Nanobody substitutions against a UPF0033 domain-containing protein

The starting design is a nanobody (VHH) that rests its CDR2 and CDR3 loops against a UPF0033 domain-containing protein from Nitrosomonadales. The target sequence shown may be just one domain of that protein.

Target: MINFDAEVDAIGLKCPMPMLKCKKGLNQLERKGVLKIMTTDKDAKKDFDFFCKQTGHKILSIEDHESVTTFFIEKA

Starting design: EVQLVESGGGLVQPGGSLRLSCAASGFEISEYIMSWVRQAPGKGLEWIGRIYRSGYLGYNPSLKSLVTISRDNSKNTLYLQMNSLRAEDTATYYCAKNKGDIVIKNNLSNMDYWGQGTTVTVSS

Backbone model:
Amino acid sequence: MINFDAEVDAIGLKCPMPMLKCKKGLNQLERKGVLKIMTTDKDAKKDFDFFCKQTGHKILSIEDHESVTTFFIEKA
Amino acid sequence: EVQLVESGGGLVQPGGSLRLSCAASGFEISEYIMSWVRQAPGKGLEWIGRIYRSGYLGYNPSLKSLVTISRDNSKNTLYLQMNSLRAEDTATYYCAKNKGDIVIKNNLSNMDYWGQGTTVTVSS
């Protein structure tokens, strides 16, 4: 079980909304803070991977459960 | 004007069940994060769980086996079903509206409106 500091519901949202909520969530956190974000957008994994590589944020875990994909992202 | 009114509290025997209601007015509960919180006599506030706009549910792990949150958007009402109640579940139960779309852990400060509470007493 991964600890997190903030949680964002992006279920049912499509590009660009999951990315915008991810950015907003991470902006609420201090360095090393962990955002948990739940998504159903099929492009989310690609988009979050690219975003984290560009910003230095780190995807700690990706968990699939039924149709929902949950990302745990550590703020750089 | 935003209002939250809890009801359904009362005296219940150990092992019993109870369903609490939270009637909302002044906003649509389907558009916000809604939460249940309780306070036992002489204790601090304890978060029970929440329902997100999408219907996704989050629960306090220590209470997850005892409670179920649901809502009826057509009645603008939030529900808390409690089962297998114990004396330590005696508390005032509140519903609350979150002011944003982000939940910060340990996050009672993120709630902008609270109901008056309904009291549940579990006693033999």

Residues are numbered sequentially along each chain, not by an antibody scheme. In the binder's CDR2, R50, Y52, S54 and Y56 cover a patch formed by target E7, D9, I11 and M38. In CDR3, the backbones of V103 and K105 hydrogen-bond to those of target E7 and D5, while D101 and I102 meet a target helix bearing K21, K24, G25 and Q28.

Every structure and outcome here reflects how a structure prediction model sees the interface, and none comes from an experiment. Each candidate is made from, and compared with, the best design so far, called the incumbent.

1. Binder S54 hydrogen-bonds to target D9, through both side-chain and backbone contacts, and lies against I11. What does S54L do? Result: The candidate ranks far worse, and the prediction cannot place it reliably on the target. Leucine has no hydroxyl to offer the aspartate and is much bulkier, so it probably both removes a polar contact and crowds a close approach.

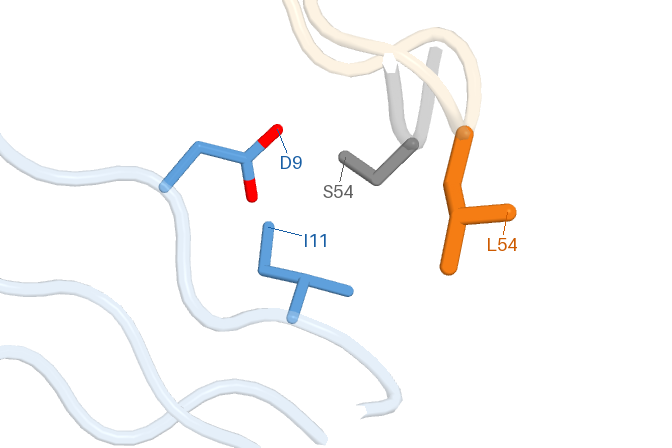
S54L is shown beside target D9 and I11, with the old side chain gray, the new one orange and target residues blue. Throughout, dashed lines are the polar contacts of just the one model drawn; a bond that most other predictions lack is treated as absent in the text.

2. In CDR3, I104 only grazes target D5, A6 and Q28. How does I104H fare? Result: It ranks about level with the incumbent, so isoleucine stays. The histidine rests against Q28 and hydrogen-bonds to it. A bond to a surface glutamine may simply replace bonds to water, for little net gain.

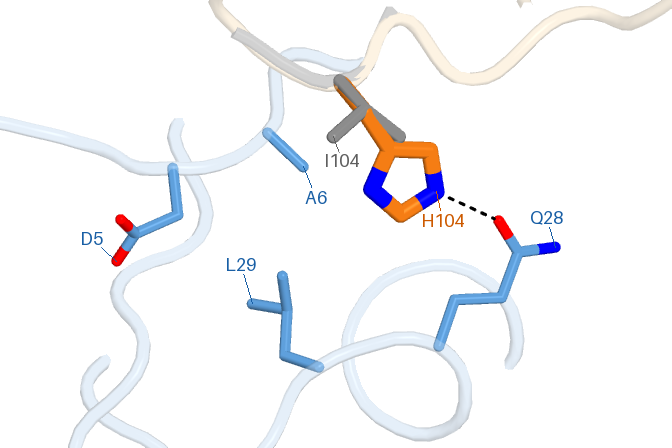
I104H is shown with target D5, A6, Q28 and L29.

3. Binder Y52 hydrogen-bonds to target E7 and lies over E7 and D9, Y56 covers target I11 and M38, and V103 pairs its backbone with that of E7. What follows from Y52N, Y56G and V103A together? Result: This candidate comes out behind, with no dependable binding geometry. All three side chains shrink, and losing the aromatic surfaces is a plausible cause, though no single substitution can be blamed.

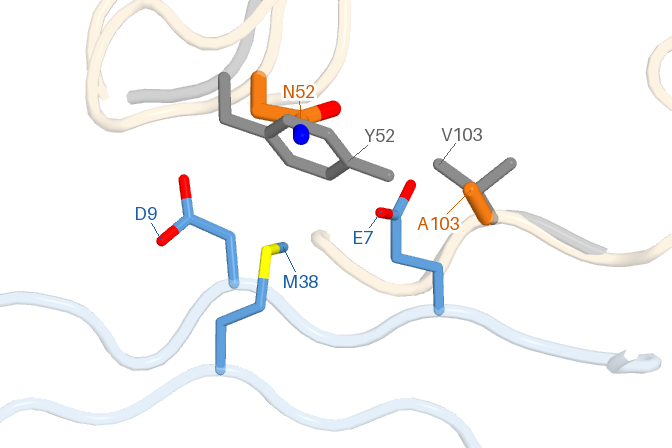
Y52N and V103A are shown near target E7, D9 and M38.

4. Binder R53 skims target D9 and L13, Y56 sits on I11 and M38, and V103 bonds to the E7 backbone. Where do R53I, Y56F and V103N leave the design? Result: It ranks worse. I53 still skims D9, F56 covers the same residues, and N103 keeps the backbone bond, so the contacts do not explain the drop. One possibility is that asparagine supports an extended backbone less well than valine.

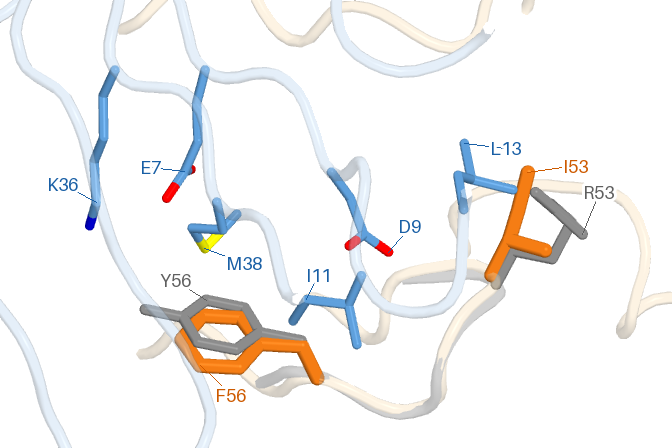
Y56F and R53I appear with target residues including D9, I11, L13 and M38.

5. Binder Y52 contacts target E7 and D9, and Y56 contacts I11 and M38. What happens with Y52L and Y56W? Result: The pair falls far behind in the prediction, which finds no convincing placement for the binder. Leucine gives up a flat ring and tryptophan demands more room, so either could disturb the fit of CDR2.

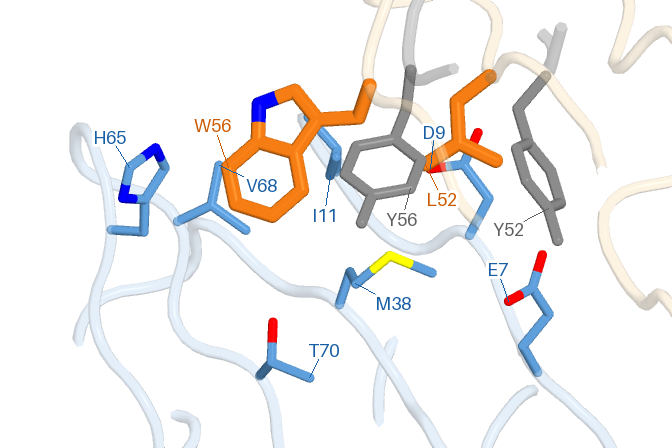
Y52L and Y56W are drawn with target residues including E7, D9, I11 and M38.

6. Binder K105 lies against F4 and D5 in a target loop and bonds backbone to backbone with D5. How does K105V compare? Result: It ranks better and becomes the incumbent. Valine keeps the same contacts, so any reason is indirect. The lysine had no salt bridge to lose, and a compact, beta-branched side chain may favor the extended backbone while suiting the nonpolar F4.

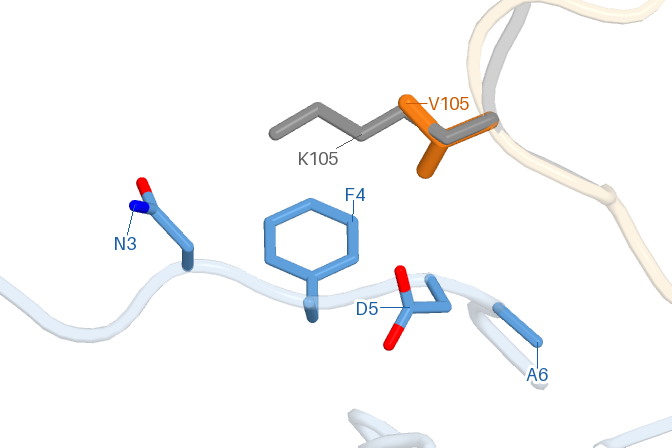
K105V is shown alongside target N3, F4, D5 and A6.

7. Binder V103 meets target E7 through a hydrogen bond between their backbones. What is the effect of V103M? Result: Methionine comes out behind, and valine stays. The backbone bond survives, which suggests that the side chain matters through conformation. Valine, branched next to the backbone, may hold a strand-like shape better than flexible methionine.

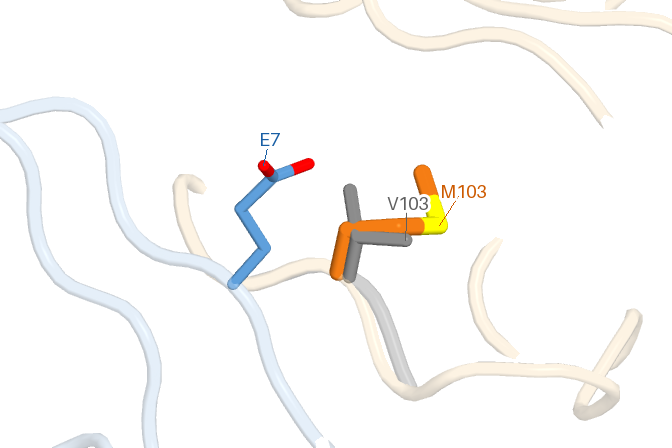
V103M is shown next to target E7.

8. Binder R50 forms a salt bridge with target E7, R53 brushes D9, and Y56 covers I11 and M38. How do R50K, R53G and Y56V fare together? Result: They rank far worse, and the binder's position becomes uncertain. Lysine keeps the charge but shortens the reach, glycine can loosen a loop, and valine covers less surface than tyrosine. Any of these could contribute.

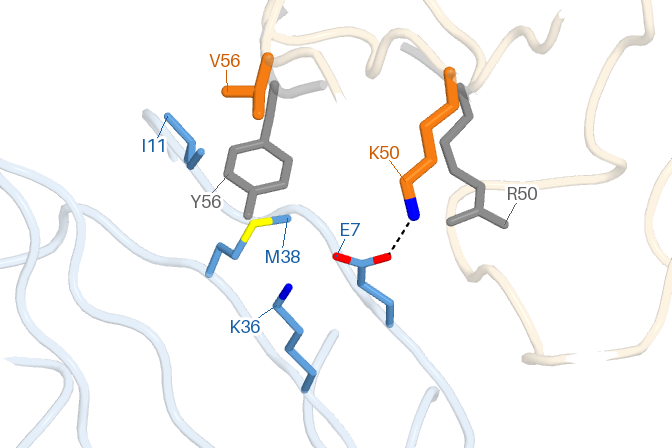
Y56V and R50K appear with target E7, I11, K36 and M38.

9. G58, in the binder's CDR2, has no lasting contact with the target. What does G58S do? Result: The candidate comes out ahead and takes over as incumbent. S58 hydrogen-bonds to target E7, joining R50 and Y52 around that glutamate, while the backbone bond between binder S54 and target D9 disappears. A small hydroxyl donor suits a carboxylate, and the new bond probably outweighs the lost one.

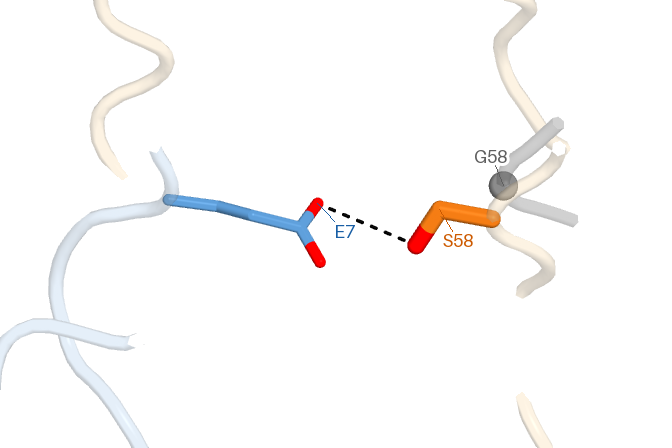
G58S is shown beside target E7.

10. Binder Y52 hydrogen-bonds to target E7 and touches D9 and M38, I102 nestles among V8, K24 and Q28, and V105 lies against F4 and D5. What comes of Y52F, I102L and V105T? Result: The combination ranks worse. F52 keeps the ring contacts without the hydrogen bond, and L102 trades target K24 for G25. T105 adds hydrogen bonding to the F4 and D5 backbone, and the S54 backbone bond returns. Leucine's different shape or threonine's polarity may offset these additions, but their effects cannot be separated.

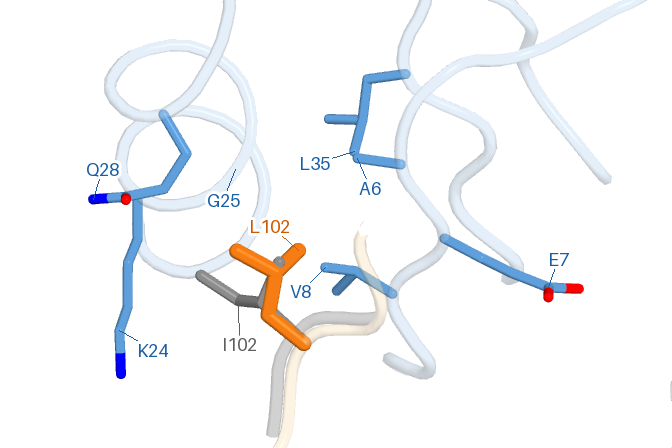
I102L is drawn among target residues including V8, K24, G25 and Q28.

11. Binder I102 sits between target V8 on the strand and K24 and Q28 on the helix, and I104 now leans on Q28. How does a candidate with I102R and I104R rank? Result: It lands far behind, with no trustworthy arrangement of the complex. Long, charged side chains probably fit poorly by the nonpolar V8, and the helix's lysines may repel them. Neither substitution is tested alone.

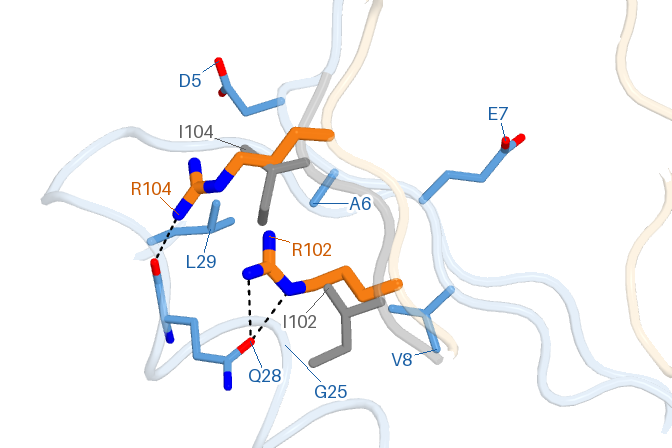
I102R and I104R are shown with target residues including V8, G25, Q28 and L29.

12. The hydroxyl of binder Y52 bonds to target E7, while its ring lies across E7, D9 and M38. What does Y52F do by itself? Result: The ranking is essentially unchanged, and the incumbent stays. Phenylalanine keeps the ring contacts and loses the hydrogen bond, while binder S54 regains its backbone bond with D9. The hydroxyl seems dispensable, perhaps because binder R50 and S58 already engage E7.

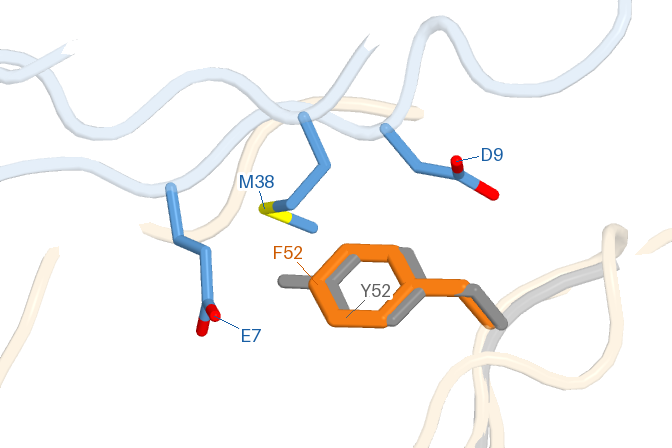
Y52F is shown against target E7, D9 and M38.

13. Binder Y52 contacts target E7, D9 and M38, R53 grazes D9, and V105 rests on F4 and D5. What happens with Y52F, R53N and V105K? Result: This set ranks worse. F52 again lacks the hydrogen bond to E7, while N53 and K105 touch what their predecessors did. Since Y52F alone is neutral and valine outranks lysine in candidate 6, the return to K105 is the likeliest cause, although R53N may contribute.

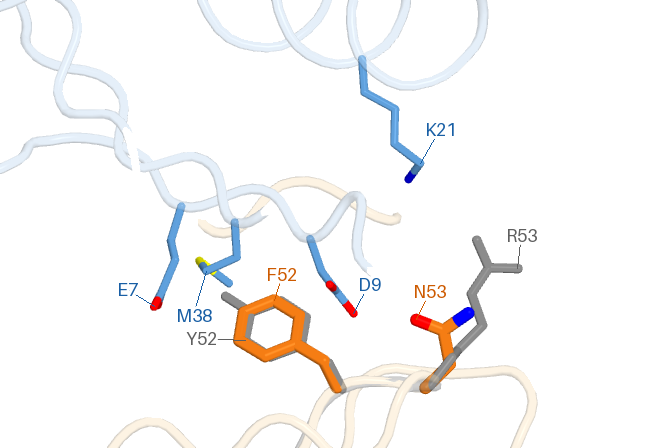
Y52F and R53N appear with target E7, D9, K21 and M38.

14. N106 and L108 in CDR3 make no consistent contact with the target, whereas Y52 meets target E7, D9 and M38. Where do Y52F, N106G and L108F place the design? Result: It comes out ahead in the prediction, and all three substitutions pass into the incumbent. F52 keeps its ring contacts and the S54 backbone bond returns, as in candidate 12, but neither G106 nor F108 steadily touches the target. The contacts leave the gain unexplained, though one or both CDR3 substitutions may help shape the loop.

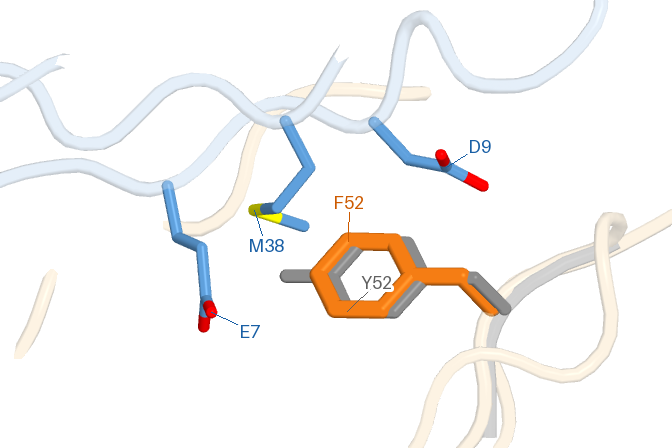
Y52F, one of this candidate's substitutions, is drawn with target E7, D9 and M38.

15. Binder Y56 lays its ring over target I11 and M38. What is the effect of Y56S? Result: Serine ranks far worse, so tyrosine remains. S56 scarcely reaches either residue, and the neighboring S54 loses its backbone bond with target D9. The ring probably both covers this hydrophobic patch and steadies CDR2.

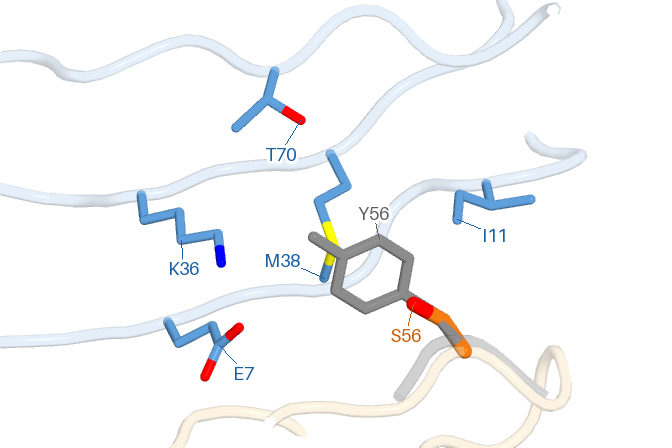
Y56S is shown with target E7, I11, K36, M38 and T70.

16. Binder N98 has no persistent target contact, and I102 fits against target V8, K24 and Q28. How do N98H and I102V fare? Result: The candidate ranks better, and both substitutions are kept. V102 retains those contacts and adds target G25, while H98 still makes no regular contact. Binder D101 now also presses against target K24, and I104 eases away from Q28. The smaller valine may let CDR3 settle closer to the helix, but an indirect effect of H98 is also possible.

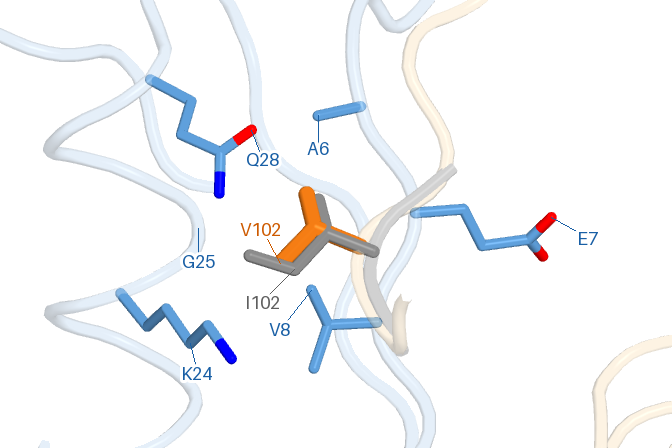
I102V is drawn among target A6, E7, V8, K24, G25 and Q28.

Candidate 16 is the best design overall. It carries Y52F, G58S, N98H, I102V, K105V, N106G and L108F, ranks far better than the starting design, and has a confidently predicted interface.

Final design: EVQLVESGGGLVQPGGSLRLSCAASGFEISEYIMSWVRQAPGKGLEWIGRIFRSGYLSYNPSLKSLVTISRDNSKNTLYLQMNSLRAEDTATYYCAKHKGDVVIVGNFSNMDYWGQGTTVTVSS

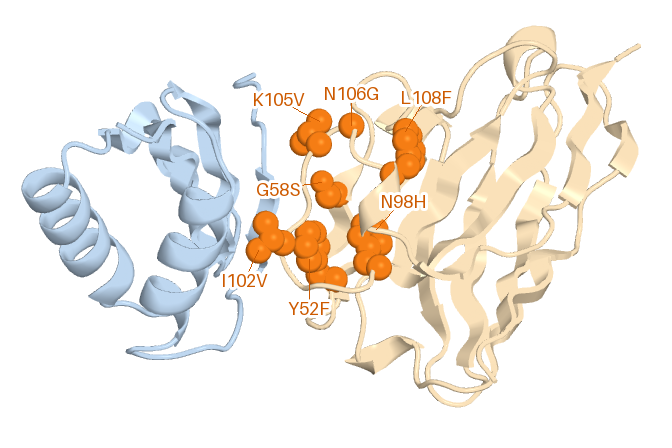
The final complex shows the target in pale blue and the binder in pale orange, with side chains that differ from the start as orange spheres.

Against this target, the predictions favor a CDR2 that gives the acidic strand polar partners: R50 and S58 for target E7, and the small S54 for D9. They also favor rings at binder positions 52 and 56, with tyrosine or phenylalanine at 52 and tyrosine at 56 over target I11 and M38. In CDR3, the favored design keeps D101 salt-bridged to target K21 and K24, although that position is never varied. It uses compact, beta-branched valines at 102, between strand and helix, and at 103 and 105, where the backbones pair. H98, G106 and F108 accompany gains, but their separate roles are unresolved.

The predictions disfavor leucine's bulk at binder position 54, a small residue at 56, and long, flexible side chains at 103 or 105. On the weaker evidence of combined substitutions, they also disfavor losing the ring at 52 and placing positive charge at 102 and 104.